Researcher: The target is a DUF1877 domain-containing protein from Micrococcales.

Target sequence: MGIRYYAYPLPPELVTAARLDPSAYLSSDPLADAWDLDGQSRPRMLYLDKCWGLLQQLTCADPRAPRPSYLLVEGRVTHTHDGWIPWTRVLDADEVGRIADDLALINPDDLDDLFARGASHFRDDDRDYLESYLAQAKEFTADLRARGQGLVYMIG

Starting binder: DRRYILDFIREIEDLLDDVDEFENKEEYLDYIFRLLFRFLKRYDPDLAVIIEEGYSEPGNPEEMREFLRIFLEFLRERYEEER

Predicted complex (target, then binder):
């Protein structure tokens, strides 16, 4: 699974426009942003690598009752023989705030519960991997909440 | 710094594993090369010169993929040695 997650902040006045054309508010080269390849300060963005799948499992243990933070990583791509069609979504400041509040409530017991379920395909280092990206998601959404901002994300 | 480089090498290895999912494999492999070259220009400039000289114009995707895999193995050996 080589499909990666990227998110960028949205000032609240741009949320409506971004919902009409999300790609206009995403970077043309998000991997270069994630690895700071352009030789400038890294832009404000959240890069979750391929961890978005583990975050989905963490935030949506019961598909009938997902956690509020599932909204940050909800989605899937459409696979084709030539690649995939990405998923994009815009979240307003209120949605980001609810996500940030919920992420702050996720604790080590929640991670223990996830890995104790023996979900297929867990690797030995998946807990540290998930903890690292969860911490980055917490920090990013808390910063956006403090600034009153939304976000646009892409799984692709 | 060494961990960051190793993490990036893993990123490129993961991107290479996806090449068969793309219709235009040459374009995708050229994009991967450009990511690696830009990274090396910042973090290991001597190797950036080497990879640029060794990488030929895009053509056969299998040869391009194999070149990148061999170069990444060399990079991994260079940075995984704890000495």
């Amino acid at each position: 699974m080589g499909i990666r997650y990227y998110a960028y902040p949205l000032p609240p006045e741009l949320v409506t426009a971004a919902r009409l054309d999300p790609s206009a508010y995403l970077s043309s080269d998000p991997l270069a942003d994630a690895w700071d390849l352009d030789g400038q300060s890294r832009p404000r963005m959240l890069y979750l690598d391929k961890c978005w799948g583990l975050l989905q499992q963490l935030t949506c243990a019961d598909p009938r009752a997902p956690r509020p933070s599932y909204l940050l990583v909800e989605g899937r791509v459409t696979h084709t023989h030539d690649g995939w069609i990405p998923w994009t979504r815009v979240l307003d400041a209120d949605e980001v705030g609810r996500i940030a509040d919920d992420l702050a409530l996720i604790n080590p017991d929640d991670l223990d519960d996830l890995f104790a379920r023996g979900a297929s395909h867990f690797r030995d280092d998946d807990r540290d991997y998930l903890e690292s990206y969860l911490a980055q998601a917490k920090e990013f959404t808390a910063d956006l909440r403090a600034r009153g901002q939304g976000l646009v994300y892409m799984i692709g | 710094d060494r961990r960051y480089i190793l993490d990036f090498i893993r990123e490129i290895e993961d991107l290479l594993d996806d090449v068969d999912e793309f219709e235009n494999k040459e374009e995708y492999l050229d994009y991967i090369f450009r990511l690696l070259f830009r990274f090396l220009k910042r973090y290991d400039p001597d190797l950036a010169v080497i990879i640029e000289e060794g990488y030929s114009e895009p053509g056969n995707p299998e040869e391009m993929r194999e070149f990148l895999r061999i170069f990444l193995e060399f990079l991994r050996e260079r940075y995984e040695e704890e000495r």

Modeller: All structures and binding outcomes here are computed; none are measured.

Researcher: The first step is L15→F. In the binder's first helix, L15 rests against the target's R4 and L31. Would the variant outcompete the starting design?

Modeller: No, it is predicted to lose, and no reliable pose emerges. The larger ring may not fit the interface as it stands.

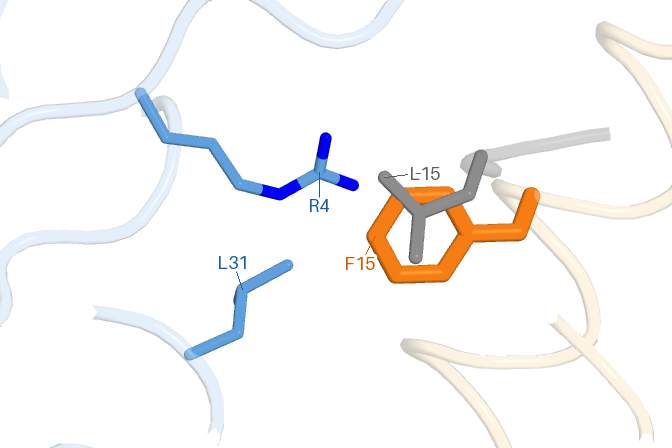
L15→F near the target's R4 and L31, with the old side chain gray, the new one orange and target residues blue. Throughout, dashed lines are the polar contacts of just the one model drawn; the text goes by what most predictions agree on, which may be fewer bonds.

Researcher: Next is E11→S/L15→F. Binder E11 touches the target's W35, salt-bridges R4, hydrogen-bonds Y47 and lies near D49. Is this a stronger binder?

Modeller: Yes, predicted stronger, and it becomes the running best. S11 hydrogen-bonds to the target's Y47, D49 and, through backbone, R4, while F15 lies against R4 and L31. Since L15→F alone loses, serine makes the difference, probably by removing repulsion with D49 and freeing space.

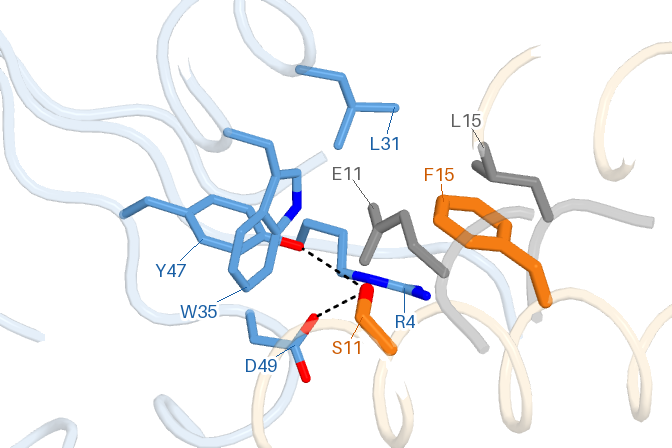
E11→S/L15→F with the target's R4, L31, W35, Y47 and D49.

Researcher: Sort R3→N/R10→K as stronger, weaker or no change. Binder R3 touches the target's S132; R10 lies against R123 and Y129 and salt-bridges D125 and D126.

Modeller: Much weaker in the prediction, with no dependable pose. Lysine keeps the charge but may not span both aspartates, though either change could be responsible.

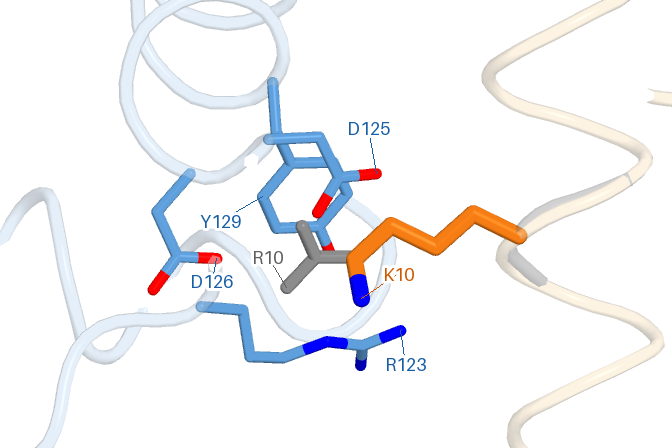
R10→K, overlaid on the earlier pose, with the target's R123, D125, D126 and Y129.

Researcher: Binder Y4 and F8 both contact the target's W35, and Y4 hydrogen-bonds its backbone. True or false: with Y4→V/F8→V, binding falls below the running best.

Modeller: True, modelled binding is far weaker. V8 still reaches the tryptophan, but V4 has no lasting contact. Shrinking both rings together may leave it poorly covered.

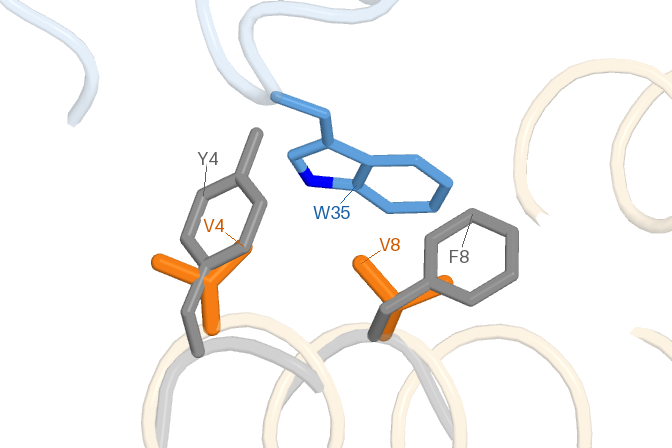
Y4→V/F8→V at the target's W35, with the old binder overlaid on the new pose.

Researcher: Which way does binding move with R3→E/F8→I? Binder R3 meets the target's S132, and F8 meets W35.

Modeller: Predicted binding stays about flat, so the running best stands. E3 makes no consistent contact, while I8 still touches the target's W35. A sizeable aliphatic group apparently can replace that ring.

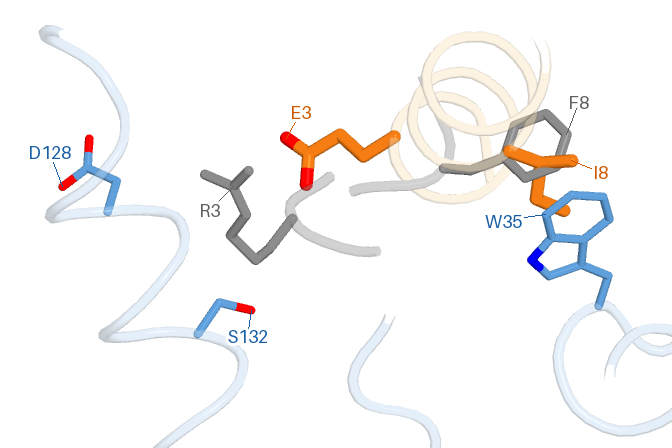
R3→E/F8→I with the target's W35, D128 and S132.

Researcher: Would R10→H/F15→R outcompete the running best? Binder R10 bridges the target's D125 and D126, and F15 covers R4 and L31.

Modeller: No, it is predicted to lose badly, without a credible pose. Histidine is shorter and mostly neutral, and R15 would bring positive charge beside the target's R4. Either could hurt.

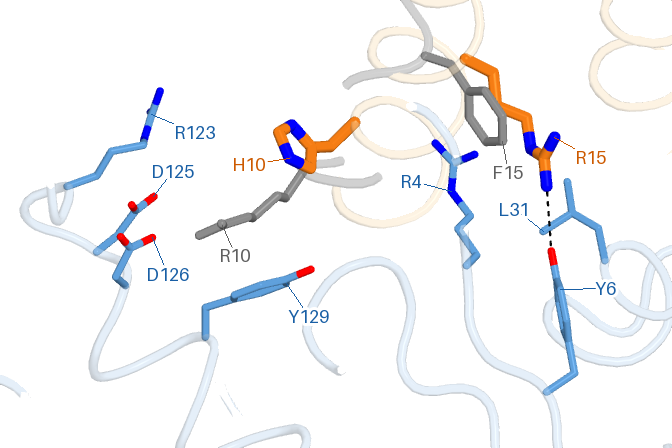
R10→H/F15→R with the target's R4, L31, R123, D125, D126 and Y129.

Researcher: Binder D14 touches the target's K50, salt-bridges R123 and sits near D49. Is D14→E a stronger binder?

Modeller: No, predicted weaker. E14 salt-bridges both K50 and R123, while binder S11 loses its backbone hydrogen bond to the target's R4. These contacts don't clearly explain the drop.

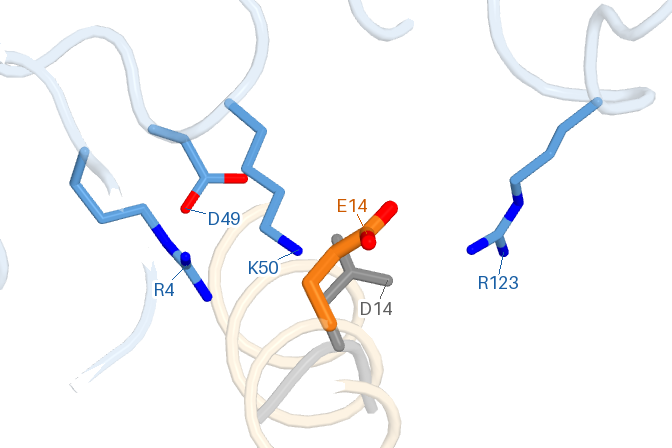
D14→E with the target's R4, D49, K50 and R123.

Researcher: Binder D7 touches the target's W35 and Y133 and hydrogen-bonds S132. Where does D7→L fall: stronger, weaker or no change?

Modeller: Stronger, by prediction, making it the running best. L7 nestles among the target's W35, Y129, S132 and Y133. This largely aromatic patch probably prefers a hydrophobic group to a carboxylate, which is costly to strip of water.

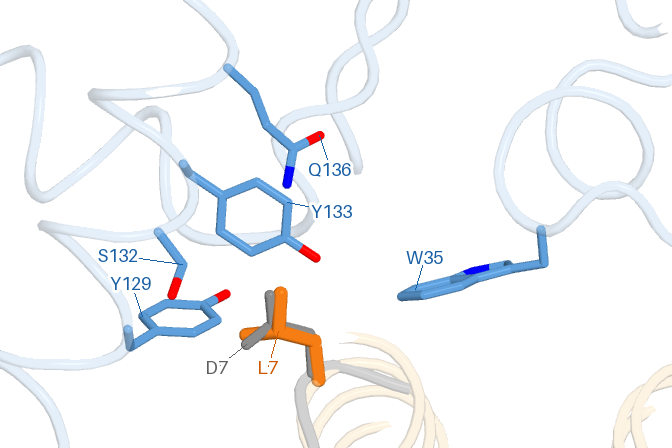
D7→L with the target's W35, Y129, S132, Y133 and Q136.

Researcher: In the binder's second helix, R42 touches the target's G39, salt-bridges D36 and hydrogen-bonds its backbone. True or false: R42→H binds less well.

Modeller: True, much less well in the model. H42 touches the target's L37 instead, and the pose shifts, taking binder Y4 and L7 off the target's W35. Arginine's reach and charge likely anchor this edge.

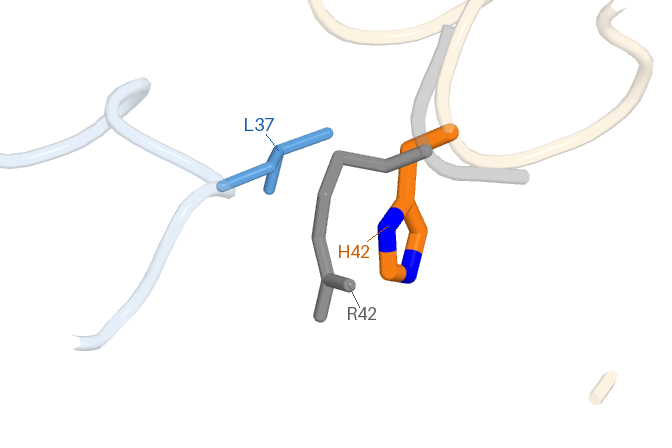
R42→H by the target's L37, with the old binder overlaid on the new pose.

Researcher: Binder I12 has no stable contact with the target. Which direction does I12→M take binding?

Modeller: Predicted binding holds about level, and I12 stays. Methionine makes no stable contact either, which probably explains the indifference.

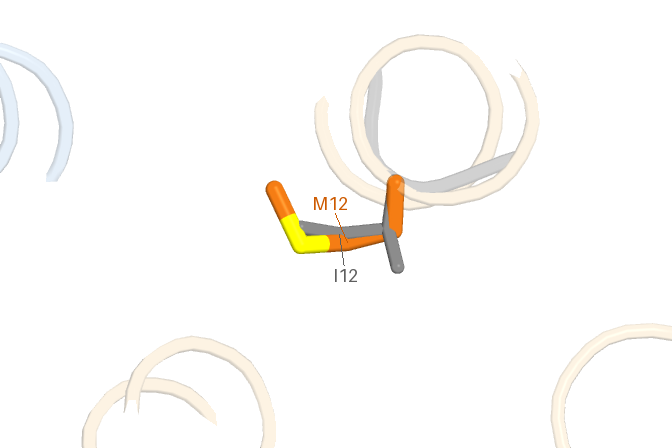
I12→M, with no target residue near enough to draw.

Researcher: Binder F15 now touches the target's G2, R4 and L31. Would F15→L beat the running best?

Modeller: No, it is expected to lose. Leucine keeps only the R4 contact. With binder S11 in place, the broader ring seems to fill this site better, so its value depends on its neighbours.

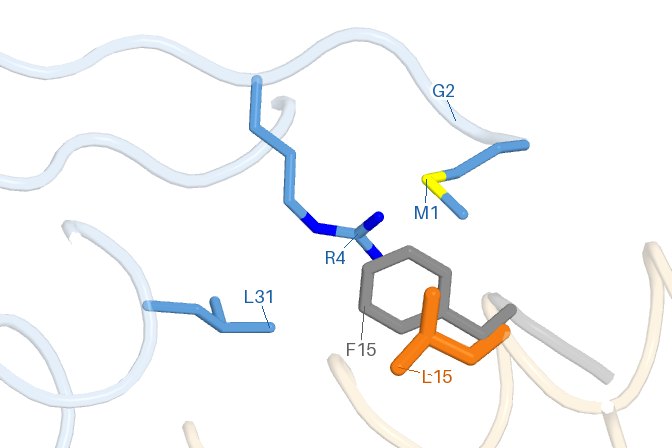
F15→L with the target's M1, G2, R4 and L31.

Researcher: Binder L35, in the second helix, rests on the target's L31 and L37. Does L35→N bind more strongly?

Modeller: No, it is modelled as weaker. Asparagine only grazes those leucines, and its polar amide is probably a poor partner for them.

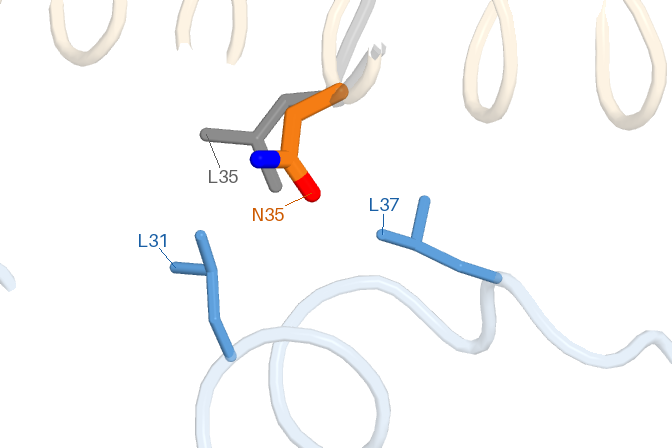
L35→N with the target's L31 and L37.

Researcher: Binder R3 now just brushes the target's S132, while Y4 touches W35 and hydrogen-bonds its backbone. Is R3→V/Y4→D stronger, weaker or unchanged?

Modeller: Essentially unchanged in the prediction, so neither is kept. D4 hardly reaches the target's W35, but V3 now rests on it, and binder Y43 hydrogen-bonds the backbone of W35 and D36. These contacts may compensate.

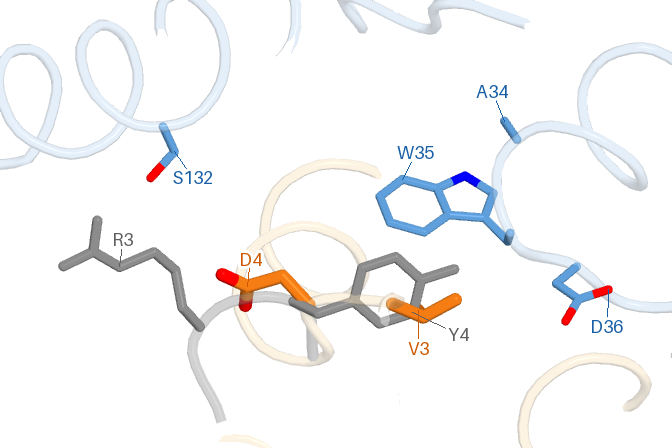
R3→V/Y4→D with the target's A34, W35, D36 and S132.

Researcher: Binder E21 skims the target's M1. True or false: E21→N weakens binding.

Modeller: False, it is predicted to bind about as well, and E21 stays. Asparagine also only skims the methionine, so this position likely contributes little.

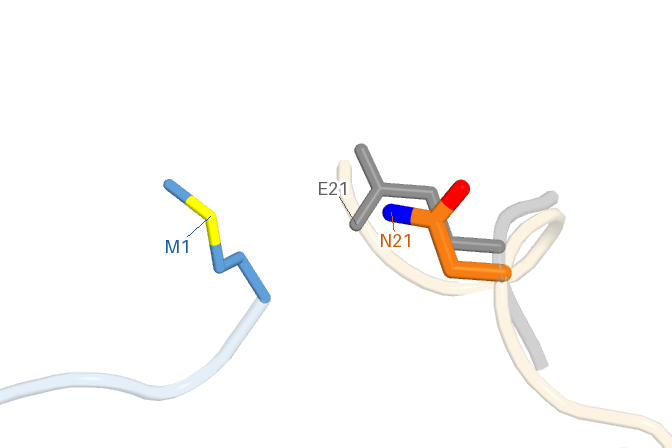
E21→N with the target's M1.

Researcher: Where does binding go with R10→Y? Binder R10 still lies against the target's R123 and Y129 and pairs with D125 and D126.

Modeller: Sharply downward in the prediction, with no trustworthy pose. This change stands alone, implicating the arginine directly. Together with the lysine and histidine variants, it suggests the two aspartates need arginine's broad, charged tip.

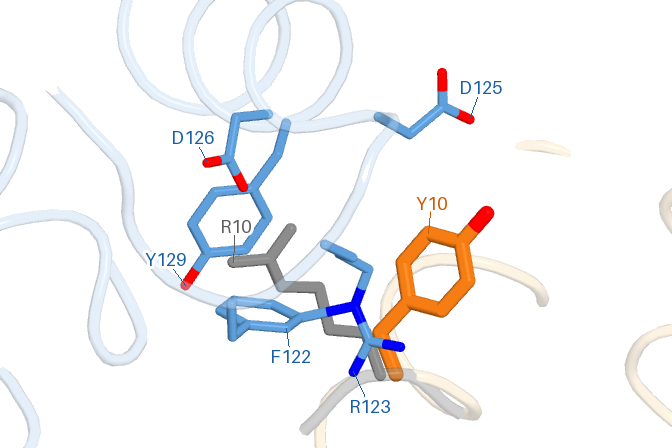
R10→Y with the target's F122, R123, D125, D126 and Y129.

Researcher: Binder D18 touches the target's M1, hydrogen-bonds the G2 backbone and salt-bridges K50. Would D18→E outcompete the running best?

Modeller: Yes, it is predicted to, and it becomes the running best. E18 salt-bridges both R4 and K50 on the target, and binder F15 gains contact with M1. The extra methylene probably lets the acid reach both charges.

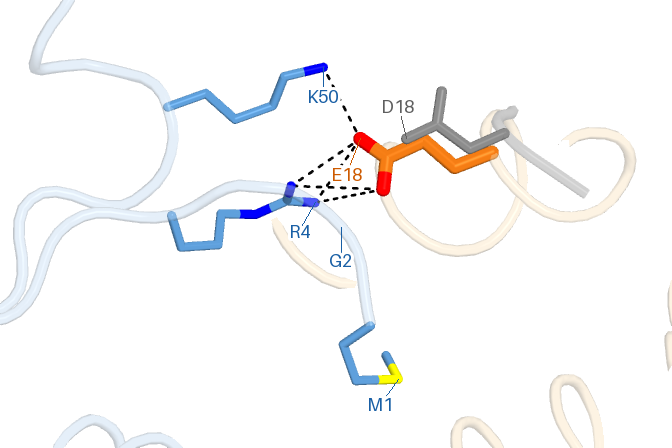
D18→E with the target's M1, G2, R4 and K50.

Researcher: Binder Y4 lies on the target's W35 and hydrogen-bonds its backbone. Is Y4→W a stronger binder?

Modeller: No, predicted binding is similar, so Y4 stays. The new ring keeps the packing without the hydrogen bond, suggesting that bond is dispensable.

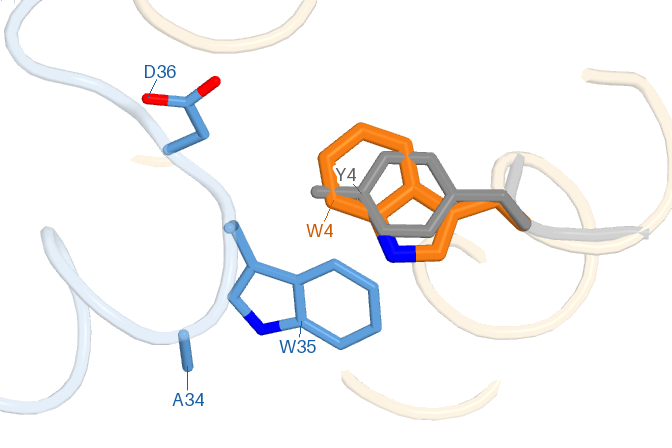
Y4→W with the target's A34, W35 and D36.

Researcher: Which design is best overall?

Modeller: The one carrying D7→L/E11→S/L15→F/D18→E. It has a confidently modelled interface and is predicted to bind far better than the start.

Final binder: DRRYILLFIRSIEDFLDEVDEFENKEEYLDYIFRLLFRFLKRYDPDLAVIIEEGYSEPGNPEEMREFLRIFLEFLRERYEEER

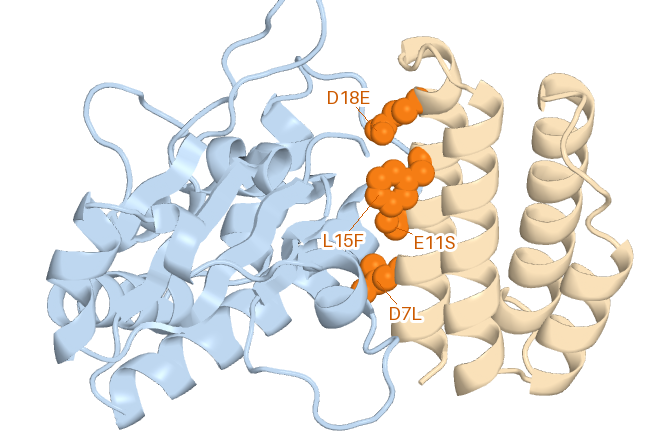
The final complex, with the target pale blue, the binder pale orange and side chains differing from the start as orange spheres.

Researcher: What does this target want from a binder?

Modeller: The predictions favor hydrophobic cover: binder L7 among the target's W35, Y129 and Y133, a sizeable nonpolar residue at position 8 against W35, and binder L35 against the target's L37. They favor small, neutral S11 beside the target's Y47 and D49, paired with F15 over M1, R4 and L31.

They also favor charges with the appropriate reach: binder R10 for the target's D125 and D126, R42 for D36, E18 for R4 and K50, and the shorter D14 near R123. Binder positions 3, 4, 12 and 21 look more forgiving.

They disfavor replacing R10 or R42, acids at binder positions 7 and 11, a polar residue at 35, and shrinking 4 and 8 together.